Student: How does a small protein grip a surface where greasy side chains lie among acidic and basic ones? That is the problem posed by this site on an iron dependent repressor metal binding and dimerisation domain-containing protein from Caldivirga.

The target sequence is: MVDLEDITVRELEYLRVINEEDSPISITSLSRKLGRSASSVYEEVNHLISKGLVCKGPEGVYLSSDGKMLLELVDNSHRIIETWLVGLGFSVDEACRLASKMETTMPIEVLRKLYEKIGKPRSCPHGKPITFSSTVINKA

The starting minibinder, 87 residues long, is: SRALRKIVLARIILILGPSSPAANEMLESFAREAERKIDSASEEELRDMLDYAEAVLEAVERYPEDFDPRLVERVRRLRERIRRRLQ

Modelled complex:
Amino acid sequence: MVDLEDITVRELEYLRVINEEDSPISITSLSRKLGRSASSVYEEVNHLISKGLVCKGPEGVYLSSDGKMLLELVDNSHRIIETWLVGLGFSVDEACRLASKMETTMPIEVLRKLYEKIGKPRSCPHGKPITFSSTVINKA
Amino acid sequence: SRALRKIVLARIILILGPSSPAANEMLESFAREAERKIDSASEEELRDMLDYAEAVLEAVERYPEDFDPRLVERVRRLRERIRRRLQ
Repeated sequence: MVDLEDITVRELEYLRVINEEDSPISITSLSRKLGRSASSVYEEVNHLISKGLVCKGPEGVYLSSDGKMLLELVDNSHRIIETWLVGLGFSVDEACRLASKMETTMPIEVLRKLYEKIGKPRSCPHGKPITFSSTVINKA
Repeated sequence: SRALRKIVLARIILILGPSSPAANEMLESFAREAERKIDSASEEELRDMLDYAEAVLEAVERYPEDFDPRLVERVRRLRERIRRRLQ
């Protein structure tokens, strides 16, 4: 069974904020956006670099190809789970909250069958696309 | 890296749910890119290509009927070329 449980909520939070930028982001800017100390942000960014999910360049930090692929996978997992839960009768707000707890721990083989079962939706209840990129090796 | 293998395998497995054509497209995109870059790739790039190829072949092993056998053989040949470059 394949899942992503070795990726933490904190790690995803950082990756998402870094991904919001079209260009490399400084530690100072990232600290402001996350509401955390510069030393804490520096430590976590170095951790993400060591995992190969974040790159450091002269103008700041940005996601590696691995980091981008991971976020796409997690976002699609969330949107699939969220869509399923709304179909079971949960409100959109509750479905979103529950999907956040499940997005990295649901075995991918289960998620695949679930996606087929709910009709392969093109978008989630929030109107976000459920998309699958064919990009394989990508360099920022 | 080890993260790349896991991420790539998970993406391929998930894509097979909605579309075998999309999964095969993903493999073809990899093969074309690797063939273009392999002779000039750095050691780090070669290791990433190898990690991707291993993830692809693991997915093929689990779901052999969903993949184009010509494409699978193309990826197998690429894995051997990459291994030789890394020796």

Tutor: It has to cover the nonpolar surface while leaving nearby charges with water or a partner. In the starting model, the binder's first helix lies across target Met69, Leu73, Ile108 and Phe132, with target Asp6, Glu72 and Arg112 among the surrounding charges. All the structures and binding effects we discuss are computed, and none is measured.

Student: The first trial combines I15A, L16G and A55G. What happens?

Tutor: The design ranks far higher and becomes the parent sequence, on which further substitutions are made. At the end of the binder's first helix, Ala15 still touches target Phe132, as isoleucine does. In the adjoining loop, Leu16 only grazes target Arg112 and Glu116, whereas Gly16 makes a backbone hydrogen bond to target Lys120. Position 55, in the third helix, has no lasting contact either way.

Elsewhere, binder Leu14 reaches target Ile80 and binder Lys6 pairs with target Asp3, though binder Ser1 loses its hydrogen bond to target Asp66. Less bulk may let the helix settle better, but no single substitution can take the credit.

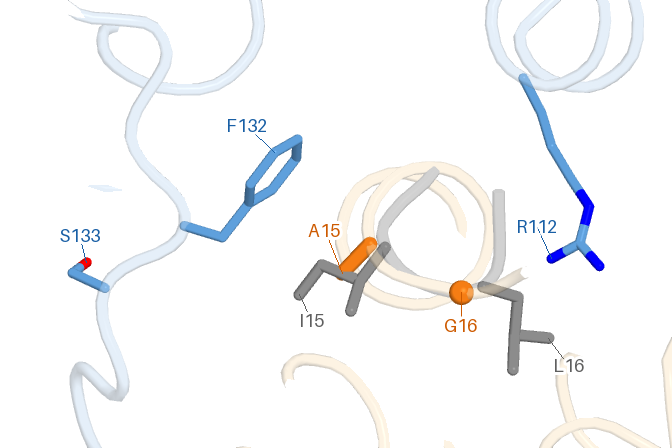
L16G and I15A near target Arg112, Phe132 and Ser133, with old side chains gray, new ones orange and target residues blue. Throughout, dashed lines are the polar contacts of just the one model drawn; the discussion ignores those that don't recur across predictions.

Student: What does A3L do?

Tutor: It is expected to enhance affinity. Ala3, near the start of the first helix, makes no persistent contact, while leucine reaches target Ile7 and Leu53. Covering that nonpolar patch plausibly outweighs the loss of the salt bridge between binder Lys6 and target Asp3. Leu3 joins the parent sequence.

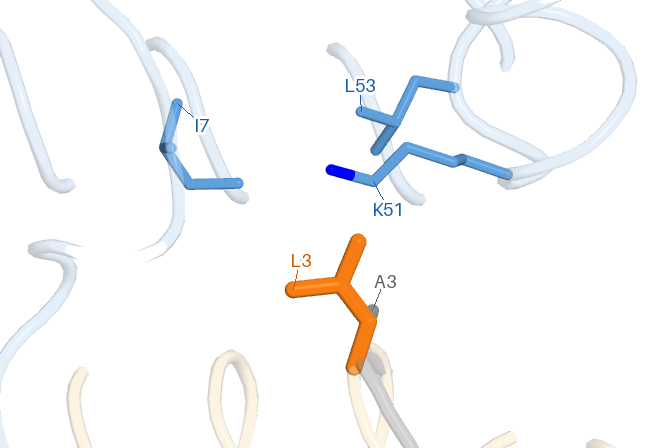
A3L beside target Ile7, Lys51 and Leu53.

Student: And A15E?

Tutor: That ranks far lower than the parent sequence, so Ala15 stays. Glutamate keeps the contact with target Phe132 and even hydrogen bonds to its backbone. However, binder Ser29 loses its hydrogen bond to target Ser134, and binder Tyr52 leaves target Met69. A longer, charged side chain may be hard to accommodate here, so a new hydrogen bond need not be a net gain.

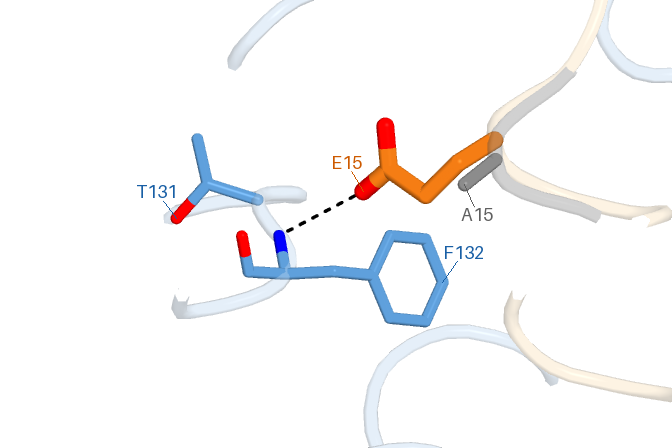
A15E beside target Thr131 and Phe132.

Student: How does L14A fare?

Tutor: It is expected to be a much weaker binder and is set aside. From the first helix, Leu14 nestles among target Ile80, Leu111, Arg112 and Phe132, of which alanine reaches only Phe132. The binder shifts, and its Arg11 loses both the salt bridge to target Glu72 and the hydrogen bond to target Ser133. This suggests that leucine is an anchor that also holds its neighbours in register.

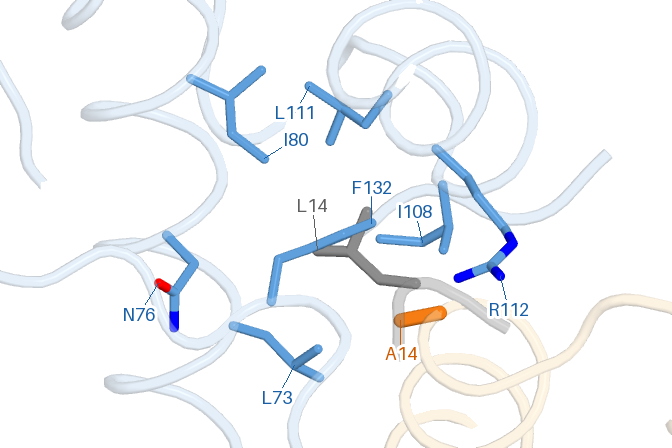
L14A among target Ile80, Leu111, Arg112 and Phe132.

Student: What about A10S, L14D and G17N together?

Tutor: They rank far lower and are not kept. In the parent sequence, Ala10 rests on target Leu73 and Ile108, Leu14 fills its hydrophobic pocket, and loop residue Gly17 skims the surface. The variant cannot be placed reliably on the target, so its contacts are unknown. Burying aspartate in place of leucine would be costly, but this trial cannot separate the three effects.

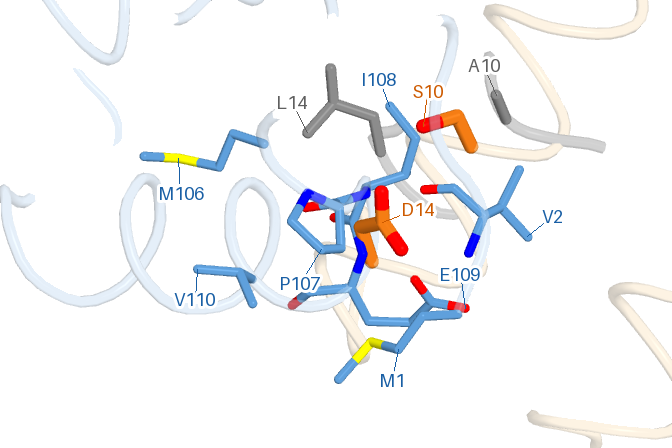
L14D and A10S, with the variant laid onto the parent sequence's pose, near target Val2, Ile108 and Glu109.

Student: What comes of M49Y?

Tutor: Predicted affinity is essentially unchanged, and the parent sequence keeps Met49. This third-helix methionine has no stable contact, while tyrosine reaches Ile137 in the target's C-terminal loop. Touching a possibly mobile tail may be worth little.

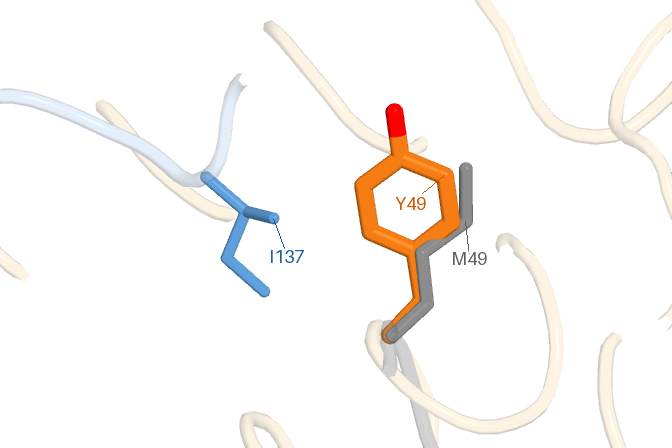
M49Y beside target Ile137.

Student: And F30P, in the second helix?

Tutor: It is expected to reduce affinity greatly, so Phe30 remains. Phenylalanine only brushes target Val136 and Ile137. Proline does lie against Ile137, but neighbouring binder Ser29 loses its hydrogen bond to the backbone of target Ser134. Proline lacks the amide hydrogen that a helix needs, so local distortion is a likely cause.

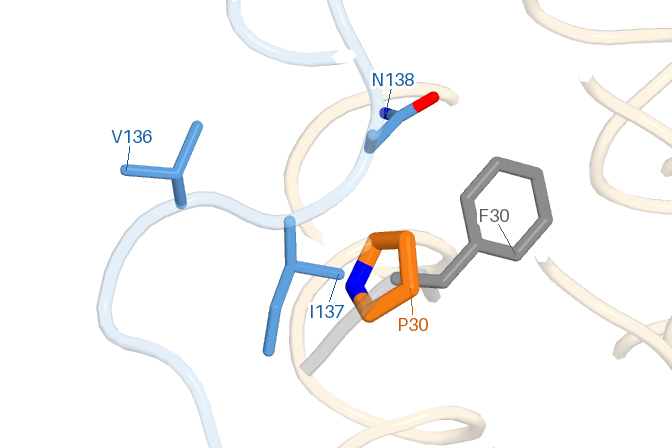
F30P near target Val136, Ile137 and Asn138.

Student: How does A10T compare with the parent sequence?

Tutor: It ranks far lower and is dropped. Threonine keeps alanine's contacts with target Leu73 and Ile108 and adds target Val2. Meanwhile binder Leu14, a turn along the helix, trades target Arg112 for Ile108 and Tyr115. My inference is that the helix sits so close here that a branched side chain disturbs its seating.

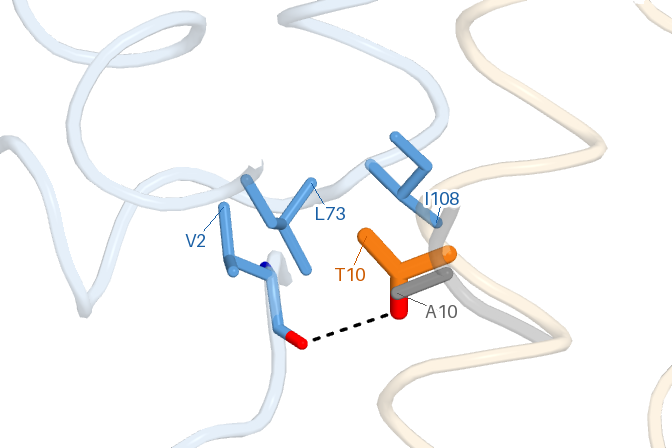
A10T among target Val2, Leu73 and Ile108.

Student: What does G17N do by itself?

Tutor: The variant is expected to be a weaker binder, and Gly17 stays. Glycine lightly touches target Arg112, Glu116 and Lys120, while asparagine rests against Lys120. These contacts do not explain the decline, though the loop may prefer glycine's backbone freedom.

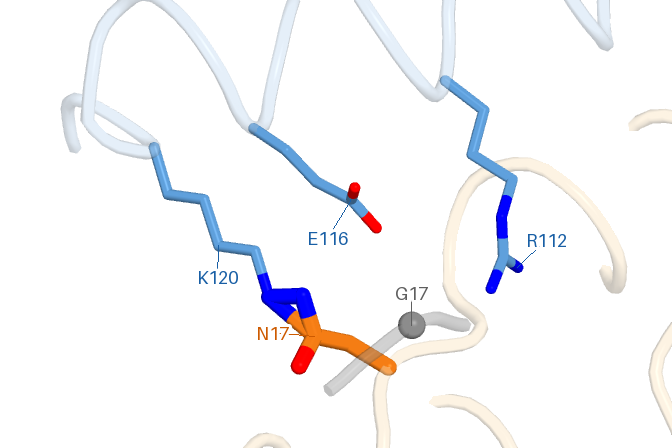
G17N near target Arg112, Glu116 and Lys120.

Student: What about K6N?

Tutor: This substitution is expected to reduce affinity and is not adopted. Lys6, on the first helix, forms a salt bridge with target Asp6 and a hydrogen bond to the backbone of target Asp3. Asparagine makes neither, merely grazing target Val2 and Asp3. This acidic stretch seems to suit lysine's reach and positive charge.

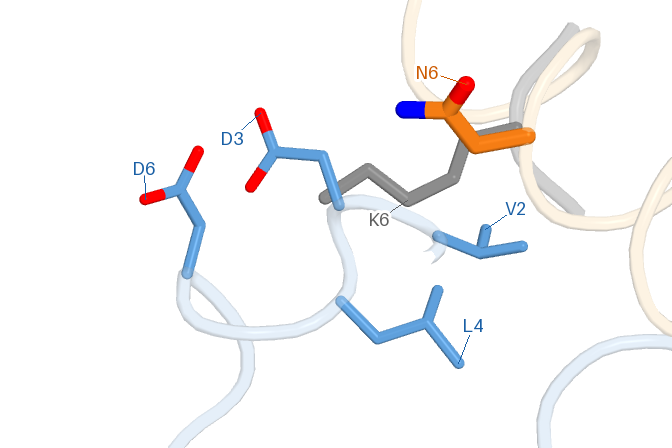
K6N near target Val2, Asp3, Leu4 and Asp6.

Student: And R11E?

Tutor: It ranks far lower, so Arg11 is retained. This first-helix arginine lies along target Met69, pairs with target Glu72 and hydrogen bonds to the backbone of target Ser133. With glutamate, no dependable binding arrangement emerges. Reversing the charge probably turns attraction to Glu72 into repulsion, and it also removes a hydrogen bond donor.

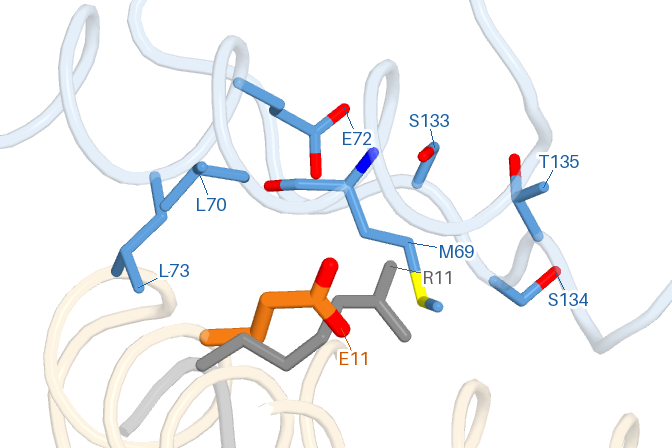
R11E, with the variant laid onto the parent sequence's pose, near target Met69, Glu72 and Ser133.

Student: What is the result of Y63I?

Tutor: The design ranks lower, and Tyr63 stays. Either side chain at this loop position touches target Arg112, but with isoleucine the backbone of binder Ile13 loses its hydrogen bond to that arginine. The aromatic ring may help hold Arg112 where the bond can form.

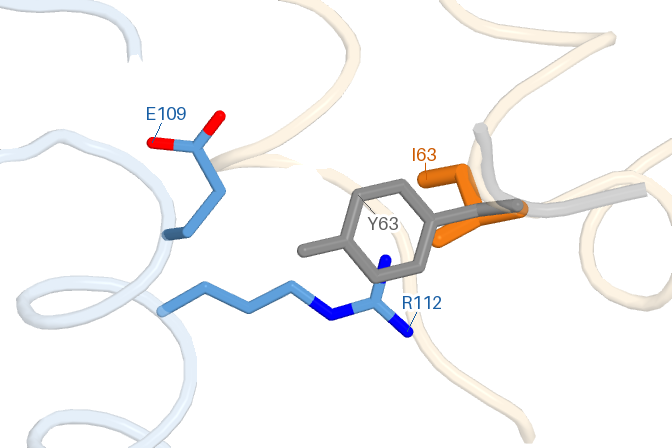
Y63I beside target Glu109 and Arg112.

Student: How does I7W turn out?

Tutor: It is expected to be a far weaker binder and is not carried forward. Binder Ile7, on the first helix, fits against target Met69 and Leu70. Tryptophan instead touches target Met69, Glu72 and Leu73, hydrogen bonding to Glu72. The binder's N-terminus gains hydrogen bonds to target Asp66, but binder Leu3 leaves target Leu53, and binder Lys6 loses its bonds to target Asp3 and Asp6. The large ring appears to displace the start of the helix.

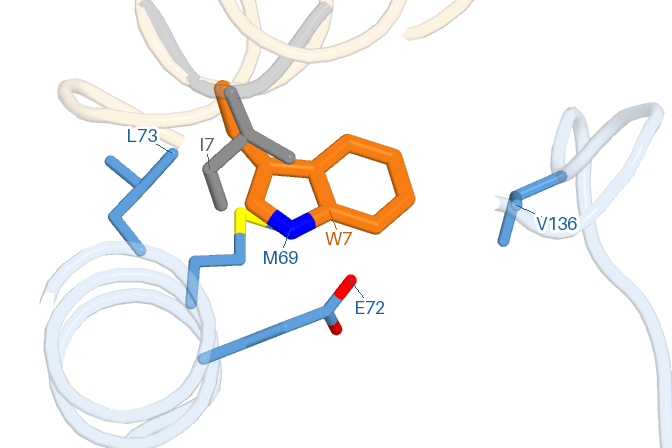
I7W, with the old binder laid onto the new pose, near target Met69, Glu72, Leu73 and Val136.

Student: What happens with A10V?

Tutor: It ranks far lower, leaving Ala10 in place. Valine still touches target Leu73 and Ile108, but binder Leu14 changes partners just as it does with threonine, and binder Leu9 loses target Val2. Since valine has threonine's shape without the hydroxyl, bulk or branching is a likelier shared problem than polarity.

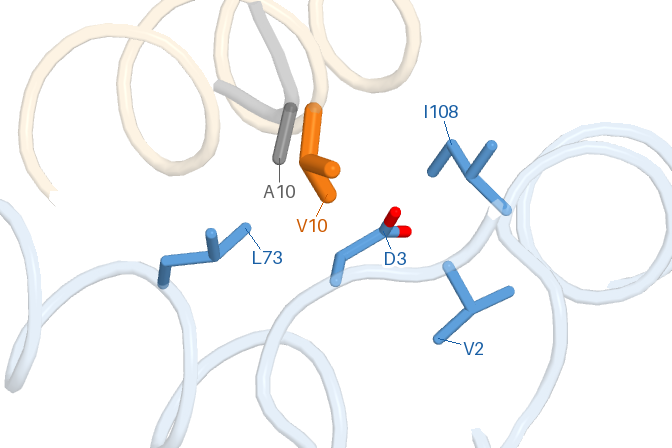
A10V among target Val2, Asp3, Leu73 and Ile108.

Student: And the combination of L3I, A10L and L14F?

Tutor: It is expected to reduce affinity sharply, and the parent sequence stands. All three original residues meet nonpolar target surface, but the variant's placement is too uncertain to assign new contacts. Crowding at binder position 10 would agree with the threonine and valine trials, although either other substitution could contribute. Staying hydrophobic is apparently not enough.

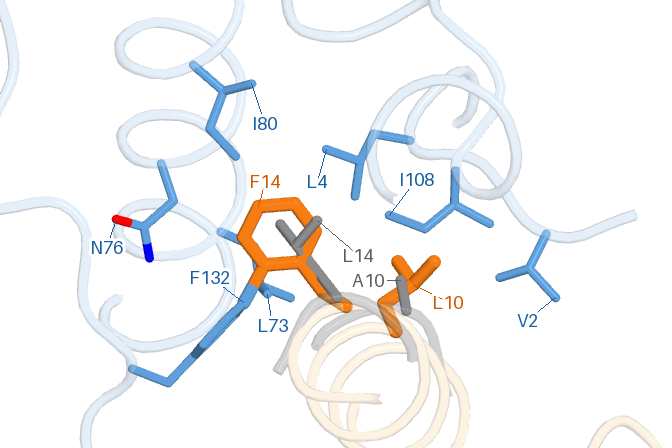
L14F and A10L near target Leu73, Ile80, Ile108 and Phe132.

Student: What about K6I, A15I and S29E?

Tutor: This variant ranks far lower and is discarded. Binder Ile6 cannot make lysine's bonds to target Asp3 and Asp6. Binder Ile15 still meets target Phe132, while binder Met26 loses touch with it. On the second helix, Glu29 hydrogen bonds to target Ser134, but no longer to its backbone as serine does. The result agrees with K6N and with a preference for a small residue at position 15, without isolating either.

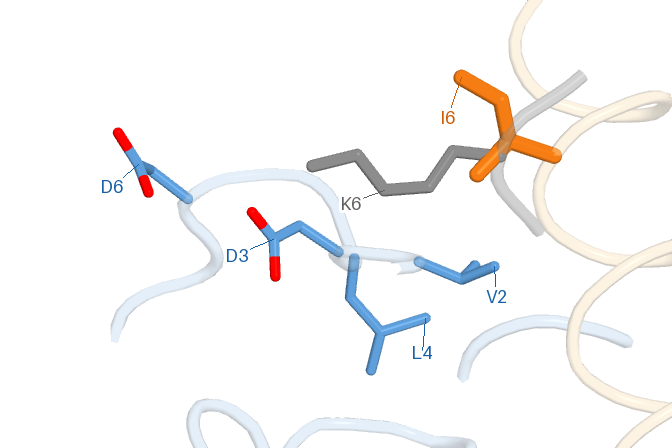
K6I near target Val2, Asp3, Leu4 and Asp6.

Student: How do F30I, D48E and Y63L fare together?

Tutor: The design is expected to be a much weaker binder, so none is kept. Binder Ile30 grazes only target Val136, losing phenylalanine's light touch on Ile137. In the third helix, Asp48 has no regular contact, but the longer glutamate brings its charge near target Asp66. Binder Leu63 still touches target Arg112, yet the hydrogen bond from binder Ile13 disappears, as with Y63I. Repulsion and the missing bond may both matter.

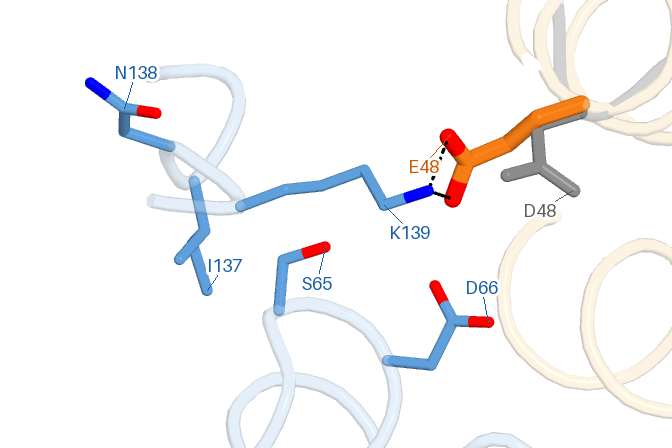
D48E near target Ser65, Asp66 and Lys139.

Student: And E45W?

Tutor: It ranks about level with the parent sequence, which keeps Glu45. This third-helix glutamate has no consistent partner on the target, while tryptophan lies against target Asn138. As with M49Y, extra contact with the tail seems to add little.

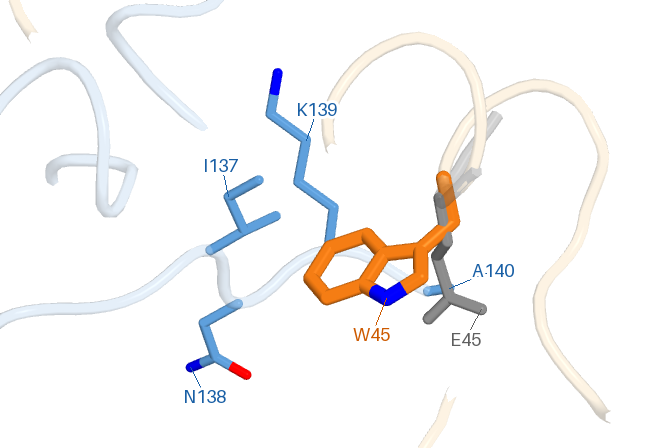
E45W near target Ile137, Asn138, Lys139 and Ala140.

Student: Which design comes out best overall?

Tutor: The one carrying A3L, I15A, L16G and A55G. It is expected to be a far stronger binder than the starting design, and its interface is predicted with confidence.

Its sequence is: SRLLRKIVLARIILAGGPSSPAANEMLESFAREAERKIDSASEEELRDMLDYAEGVLEAVERYPEDFDPRLVERVRRLRERIRRRLQ

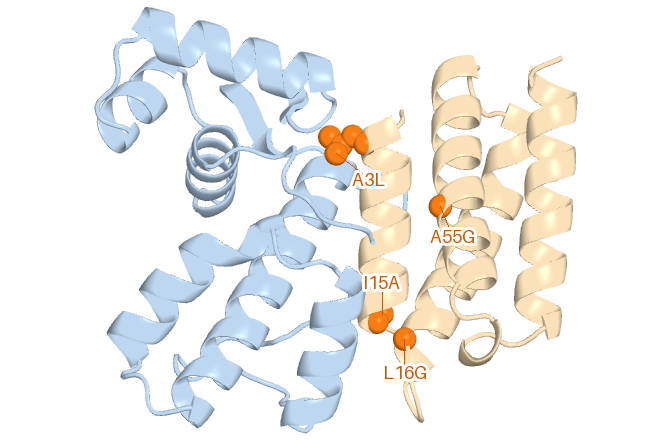
The whole final complex, with the target pale blue, the binder pale orange and side chains that differ from the start as orange spheres.

Student: So what does this target want from a binder?

Tutor: The predictions favor a closely seated first helix with nonpolar side chains sized to each spot. That means binder Leu3 against target Ile7 and Leu53, binder Ile7 against target Met69 and Leu70, and binder Leu14 in the pocket by target Ile80, Leu111 and Phe132. Alanine is favored at binder positions 10 and 15, and glycine at 17. Binder Gly16 also belongs to the best design, though its own effect is never isolated.

Around that core, they favor long, positive side chains, with binder Lys6 facing target Asp6 and binder Arg11 facing target Glu72. Support appears to come from binder Tyr63 beside target Arg112 and binder Ser29 on the backbone of target Ser134.

They disfavor shrinking binder Leu14, adding bulk at positions 7, 10 or 15, removing or reversing those positive charges, and putting proline in the second helix. Extra aromatic contact with the target's tail brings no clear predicted gain.